A binder for this site on vanillate O-demethylase oxidoreductase, from Enterobacterales, must cover a chemically mixed surface. Loops rich in glycine, serine and cysteine lie beside small hydrophobic patches, with acidic side chains scattered around them.

Target sequence: MEEYRWSPSQFVFERFTPAAENNTAAKNAFYIELASSGQRLQVAADQTIAQVLQHAGVEVVLSCEQGMCGSCITGVLDGLPEHRDSVLTAEEKAGNDQITLCCSRAKSPLLVLDL

The starting design is an 83-residue helical minibinder: GRERRLLEFYLRMRREYLEIARRVLREVRRRRFSRRGRIRAFRRVVMDLYRRFEAARREFDPRELEFYFMRIVREVRRIILLQ

The two are predicted to dock like this:
């Protein structure tokens, strides 16, 4: 994995593929933003949020990686999650203020995570 | 043997972290944490527990540790996020 390096308003891999946003892979992709830094990362169709975060050097607790244990539950400050877990209650899912990083995705083009 | 030491480790971690979770719940209620605040508190407890279990991989089988880690996480979630 290529190490992601910070500079003002820079998202290295996002800038390498602006045209990818117009193909099938881009249509299944979405972005996450880390609230603590403003860093934005693309989550490709074949990636999980957790994988993208780990590749960027963000510490993520992963145990079951199947959405069953809740170890990766993280706050959502903005955006609409697409819940694929079996741990959150229906009420928790309806609130859209948390997400399981290991298996869930986004219905909106951007999620802002409380990381 | 090793099986006994693993069970003793699990029971110690479970006792410690359920007590921590109950203390967190009392603080959450006393200070009227938002749902965001509850989720942050939960994540901090889970991260701390995770580090304890990662350190234990030096002595115990990772798959057995994972099984016990998940059990404690579910109980901590029930306390901090669902109560």
């Amino acid at each position: 994995m290529e190490e992601y390096r910070w500079s003002p308003s820079q998202f290295v891999f996002e800038r390498f593929t602006p045209a990818a946003e117009n193909n099938t892979a881009a249509k299944n992709a979405f972005y996450i933003e880390l609230a603590s830094s403003g860093q934005r990362l693309q989550v490709a169709a074949d990636q999980t949020i957790a994988q993208v975060l780990q590749h960027a050097g963000v510490e993520v607790v992963l145990s079951c990686e199947q959405g069953m244990c809740g170890s990766c539950i993280t706050g959502v400050l903005d955006g609409l999650p697409e819940h694929r877990d079996s741990v959150l209650t229906a009420e928790e899912k309806a609130g859209n203020d948390q997400i399981t990083l290991c298996c869930s995705r986004a219905k909106s083009p951007l999620l802002v995570l409380d990381l | 043997g090793r099986e006994r030491r693993l069970l003793e480790f699990y029971l110690r971690m479970r006792r410690e972290y359920l007590e921590i979770a109950r203390r967190v719940l009392r603080e959450v209620r006393r200070r009227r944490f938002s749902r965001r605040g509850r989720i942050r508190a939960f994540r901090r407890v889970v991260m701390d527990l995770y580090r304890r279990f990662e350190a234990a991989r030096r002595e115990f089988d990772p798959r057995e540790l994972e099984f016990y880690f998940m059990r404690i996480v579910r109980e901590v979630r029930r306390i901090i996020l669902l109560q």

All structures and binding changes here come from computational prediction, and none is measured. Each candidate modifies the running best and is compared with it, and its replacements are kept only where stated. Residues belong to the binder unless marked as the target's.

## Candidate 1

In Phe42Tyr + Glu66Ser, the outgoing Phe42 (helix 2) rests on target Gly70 and Ile73, and Glu66 (helix 3) on target Ser63. Owing to these replacements, the modelled complex strengthens, and this becomes the running best. Tyr42 hydrogen-bonds to the target's Gly70 backbone, and Ser66 to target Ser63. Either hydroxyl could help by satisfying an exposed polar group.

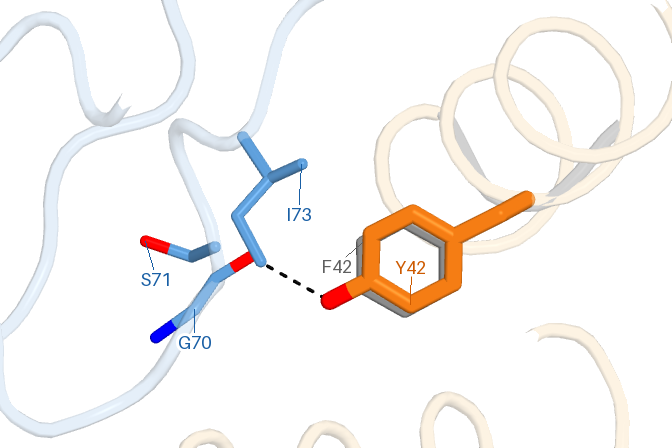
Phe42Tyr near target Gly70, Ser71 and Ile73, with the old side chain gray, the new one orange and target residues blue. The close-ups each come from a single predicted structure, whose polar contacts are dashed; only those that persist from model to model count as bonds in the text.

## Candidate 2

Met70Gln + Leu82Met alters helix 3, where Met70 lies against target Ser63, Cys64 and Cys69, and Leu82 grazes target Thr89 and Glu92. Upon these replacements, the complex is predicted to form about as readily. Gln70 keeps the packing and hydrogen-bonds to target Ser63 while Ser66 stops doing so, possibly an even trade. Met82 remains peripheral.

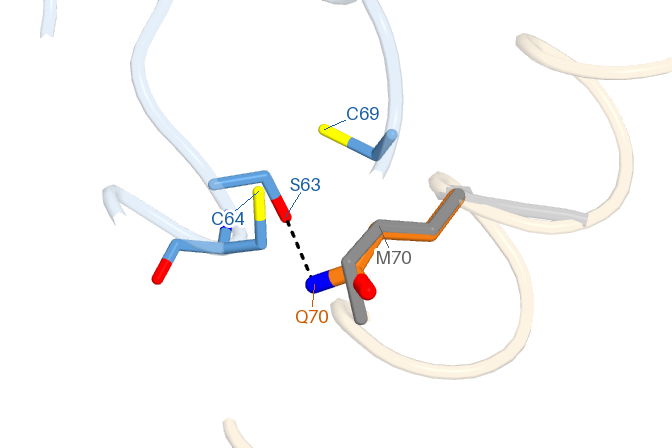
Met70Gln beside target Ser63, Cys64 and Cys69.

## Candidate 3

Leu7Phe + Arg35Pro changes a helix 1 residue with no lasting target contact and a helix 2 arginine salt-bridged to target Glu92 and Asp97. Put simply, the pair makes this binder stick less tightly in the prediction. Pro35 only brushes target Asp97, and Phe7 finds no partner. Proline may offer too little contact, or either replacement may disturb the fold.

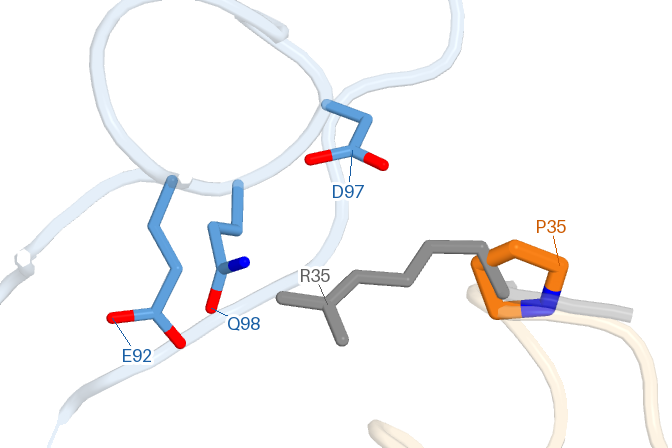
Arg35Pro with target Glu92, Asp97 and Gln98.

## Candidate 4

Arg36Glu + Val73Ile replaces residues that lean on target Leu77 and Ser71, respectively. This mutant is expected to bind less avidly than the running best. Glu36 still meets target Leu77, but Ile73 only skims the target's Cys69 to Ser71 stretch. The larger side chain may fit poorly, or the new negative charge may be unwelcome on an acidic surface.

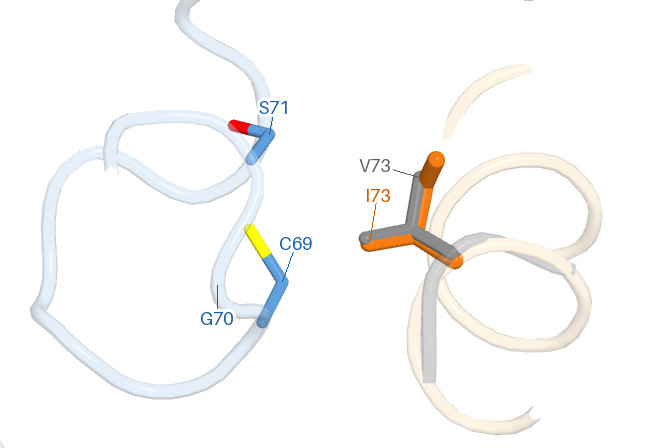
Val73Ile opposite target Cys69, Gly70 and Ser71.

## Candidate 5

Arg43His + Arg77Lys removes arginines from both contacting helices. Arg43 packs against the target, hydrogen-bonding to its Thr74 and Ile73 backbone, while Arg77 bonds to the target's Val87 backbone and pairs with its Glu92. One would expect this variant to bind more weakly than the running best. Lys77 keeps the salt bridge but loses the backbone bond, and His43 makes only glancing contact. Arginine's reach and multiple hydrogen-bond donors probably matter at one or both positions.

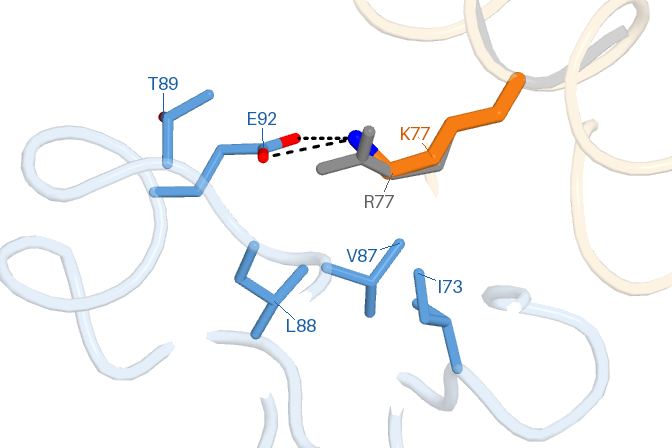
Arg77Lys among target Ile73, Val87, Leu88, Thr89 and Glu92.

## Candidate 6

Arg35Phe + Tyr42Trp replaces the partner of target Glu92 and Asp97, along with the tyrosine bonded to target Gly70. Predicted binding trails that of the running best by a wide margin. Phe35 lies on target Asp97 and Gln98 without pairing charges, and Trp42 loses the backbone bond and hardly engages. Tryptophan may be too bulky here, though both replacements could contribute.

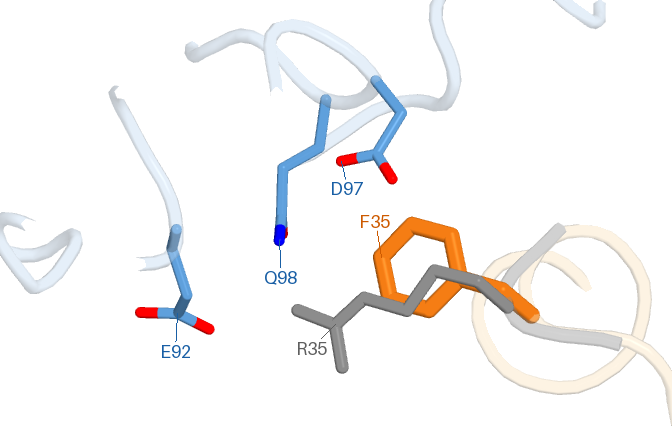
Arg35Phe facing target Glu92, Asp97 and Gln98.

## Candidate 7

Tyr42Phe + Leu81Ile removes the hydroxyl bonded to target Gly70 and changes a helix 3 leucine lightly touching target Glu92 and Gln98. Owing to this pair, the computed complex weakens. Phe42 still rests on target Gly70 but cannot donate a hydrogen bond. Because Ile81 stays marginal, the missing hydroxyl is the likelier cause.

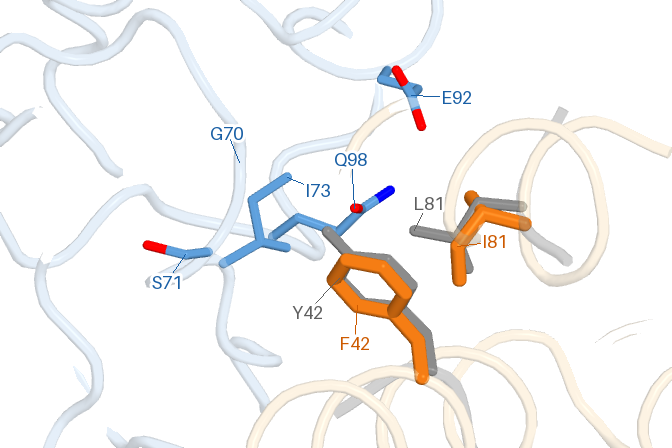
Tyr42Phe and Leu81Ile with target Gly70, Ser71, Ile73, Glu92 and Gln98.

## Candidate 8

Arg35Asn + Phe69Leu alters the arginine paired with target Glu92 and Asp97, and a helix 3 ring covering target Val61, Ser63 and Ser71. Upon these replacements, the modelled complex forms about as readily. Asn35 hydrogen-bonds to target Asp97, while Leu69 scarcely reaches target Ser63. Neither the salt bridges nor the ring seems essential, although small gains elsewhere may compensate.

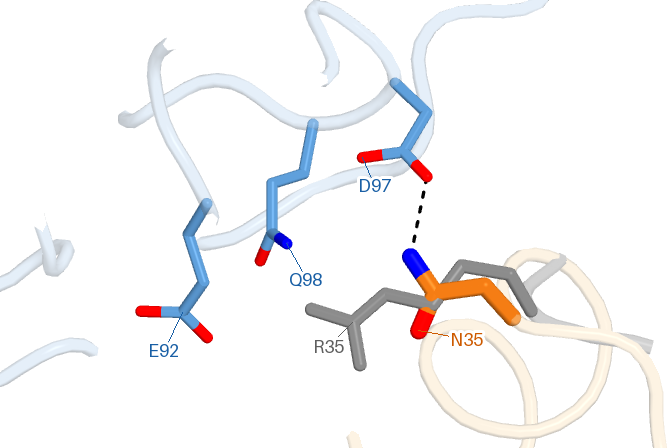
Arg35Asn near target Glu92, Asp97 and Gln98.

## Candidate 9

Arg43Phe + Phe69Leu combines that same change over target Val61, Ser63 and Ser71 with removal of the arginine bonded to target Ile73 and Thr74. Put simply, this binder is predicted to stick far less tightly. No reliable binding mode emerges. Since Leu69 is tolerated in candidate 8, suspicion falls on Phe43, whose ring cannot replace arginine's hydrogen bonds.

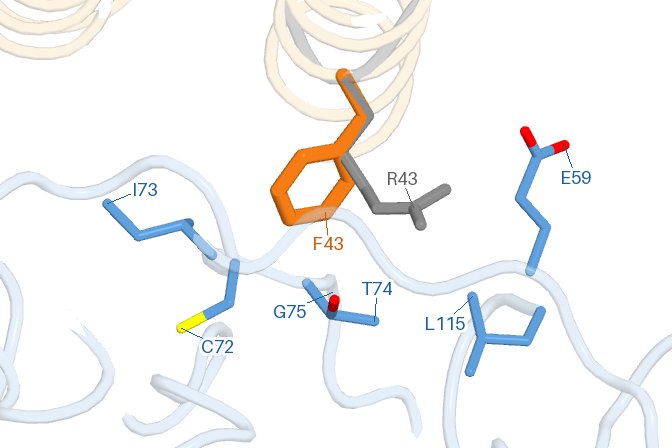
Arg43Phe, overlaid on the earlier design's pose, with target Glu59, Cys72, Ile73, Thr74, Gly75 and Leu115.

## Candidate 10

In Arg5Glu + Ser66Asp, the outgoing Arg5 sits in helix 1 without persistent target contact, and Ser66 hydrogen-bonds to target Ser63. By prediction, this mutant should bind much as the running best does. Glu5 remains uninvolved and Asp66 only grazes target Ser63, suggesting that this hydrogen bond is dispensable.

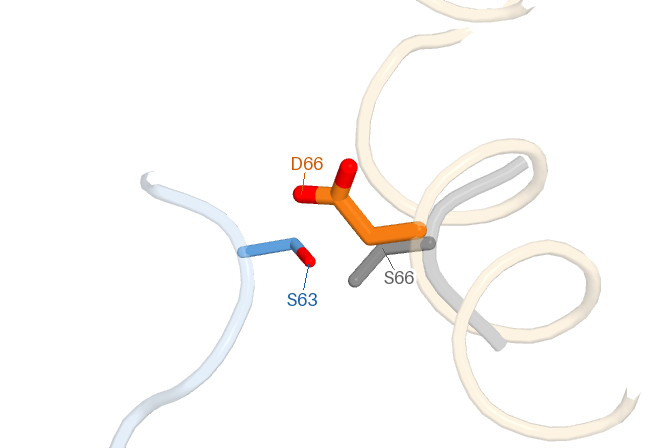
Ser66Asp next to target Ser63.

## Candidate 11

Arg35Asn + Arg43Met replaces the arginine bridging target Glu92 and Asp97 and the one bonded to target Ile73 and Thr74. One would expect this variant to bind far more weakly than the running best. Its position on the target becomes uncertain. Asn35 is tolerated in candidate 8, which implicates Met43: a long, flexible side chain apparently does not suffice without hydrogen-bond donors.

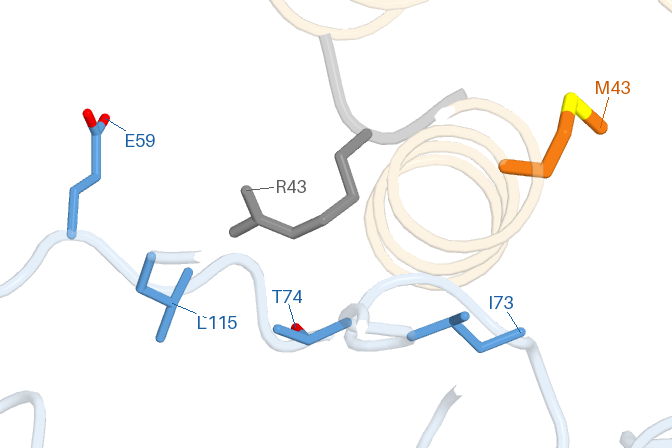
Arg43Met, superimposed on the earlier design's pose, with target Glu59, Ile73, Thr74 and Leu115.

## Candidate 12

Tyr42Ser + Met47Asn shortens helix 2 side chains, with Tyr42 contacting target Gly70 and Ile73, and Met47 target Glu59 and Val61. Computed binding falls far behind that of the running best. Ser42 loses steady contact, Asn47 barely reaches the target, and the binder shifts, with Arg43 no longer packing on target Ile73 and Thr74. The short side chains probably leave the helix poorly supported.

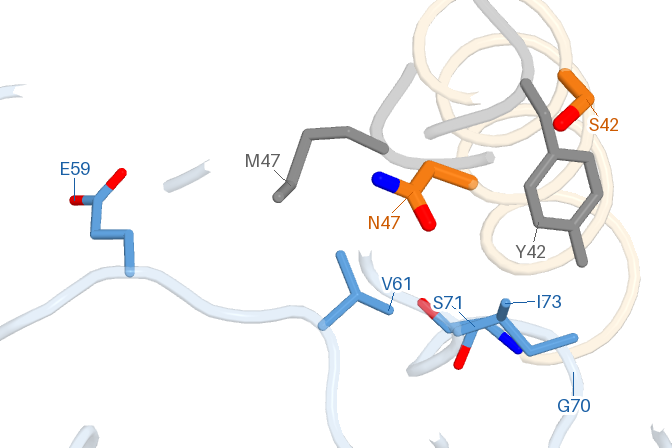
Met47Asn and Tyr42Ser with target Glu59, Val61, Gly70, Ser71 and Ile73.

## Candidate 13

Arg51Glu + Val73Asp replaces a helix 2 arginine paired with target Glu59 and the helix 3 valine resting on target Ser71. Owing to these replacements, the predicted complex weakens sharply. The binder has no dependable placement. Glu51 could repel target Glu59, and Asp73 would bury a charge against the loop, so either could be responsible.

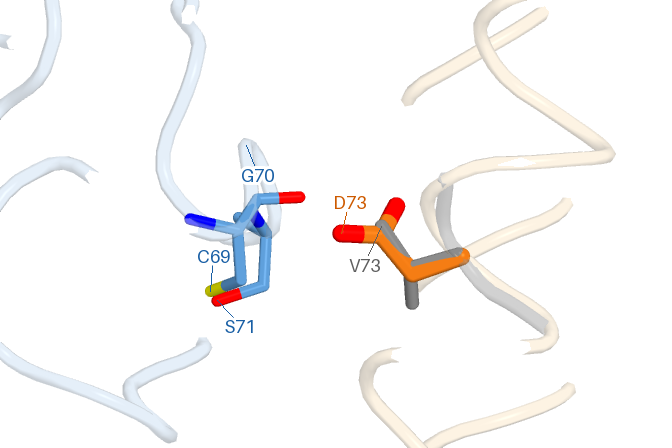
Val73Asp, laid onto the earlier design's pose, near target Cys69, Gly70 and Ser71.

## Candidate 14

In Arg40His + Met47Arg, both on helix 2, the outgoing Arg40 pairs with target Asp114, and Met47 lies across target Glu59 and Val61. Upon these replacements, the complex is predicted to form more readily, making this the running best. Arg47 preserves the packing and adds a salt bridge to target Glu59. His40 hydrogen-bonds to target Asp114, which now pairs with Arg36. Both acids thus have charged partners, a plausible source of the gain.

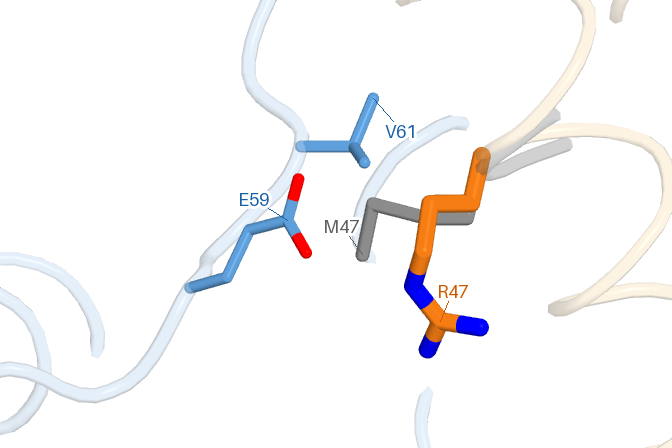
Met47Arg against target Glu59 and Val61.

## Candidate 15

Glu19Arg + Arg35Leu changes a helix 1 residue lacking steady target contact and the arginine paired with target Glu92 and Asp97. Put simply, the modelled binder sticks about as tightly as before. Arg19 finds no partner, and Leu35 packs against target Asp97. The salt bridges from position 35 again appear optional.

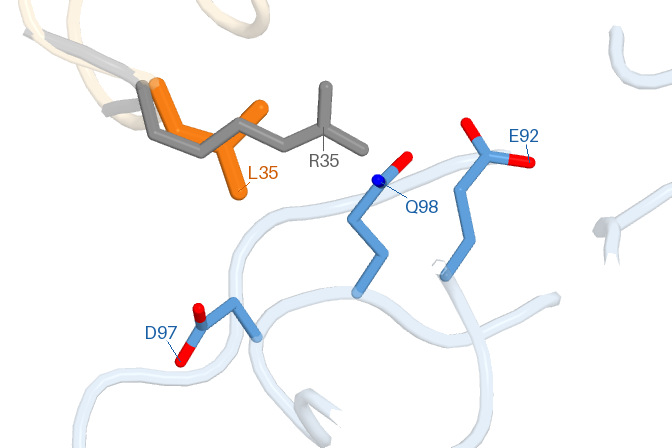
Arg35Leu beside target Glu92, Asp97 and Gln98.

## Candidate 16

Arg47Met + Ser66Glu restores starting residues in place of the arginine paired with target Glu59 and the serine bonded to target Ser63. This mutant is predicted to bind less avidly than the running best. Packing persists at both positions, but those polar interactions disappear, as does the His40 hydrogen bond to target Asp114. Since position 66 tolerates aspartate, losing Arg47 seems the likelier cause, though it is not isolated.

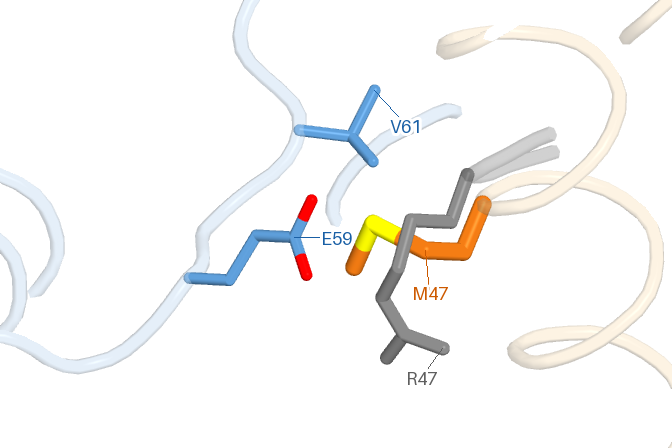
Arg47Met with target Glu59 and Val61.

## What the target wants

The best design overall is candidate 14, which carries Arg40His + Phe42Tyr + Met47Arg + Glu66Ser and is predicted to bind better than the start, with a confidently modelled interface.

Final sequence: GRERRLLEFYLRMRREYLEIARRVLREVRRRRFSRRGRIHAYRRVVRDLYRRFEAARREFDPRELSFYFMRIVREVRRIILLQ

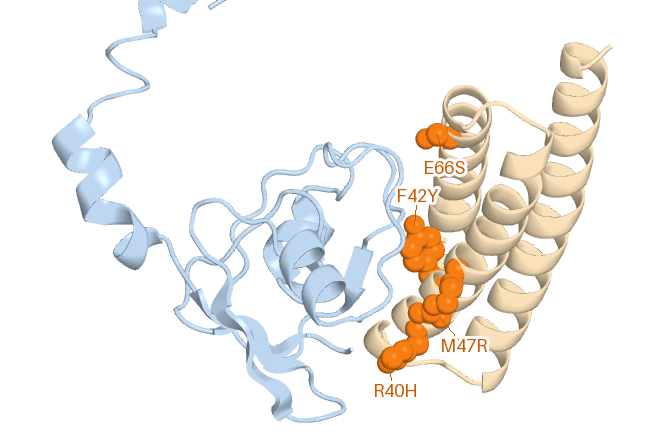
The whole final complex, with the target pale blue, the binder pale orange and side chains that differ from the start as orange spheres.

The predictions favor an interface carried by helices 2 and 3, with side chains that both pack and donate hydrogen bonds. The strongest case is for Arg43, bonded to target Thr74 and the Ile73 backbone, followed by Tyr42, whose hydroxyl reaches the target's Gly70 backbone. Long, positive side chains suit the target's acids: Arg47 and Arg51 at its Glu59, Arg36 at its Asp114 with help from His40, and Arg77 at its Glu92. A compact, nonpolar Val73 suits the surface over target Ser71.

There appears to be more freedom at position 35 (asparagine or leucine), 66 (aspartate), 69 (leucine) and 70 (glutamine). Because replacements come in pairs, individual assignments remain inferences. On that basis, the predictions advise against nonpolar residues or histidine at 43, shrinking or enlarging Tyr42, a short side chain at 47, proline at 35, and negative charge at 36, 51 or 73.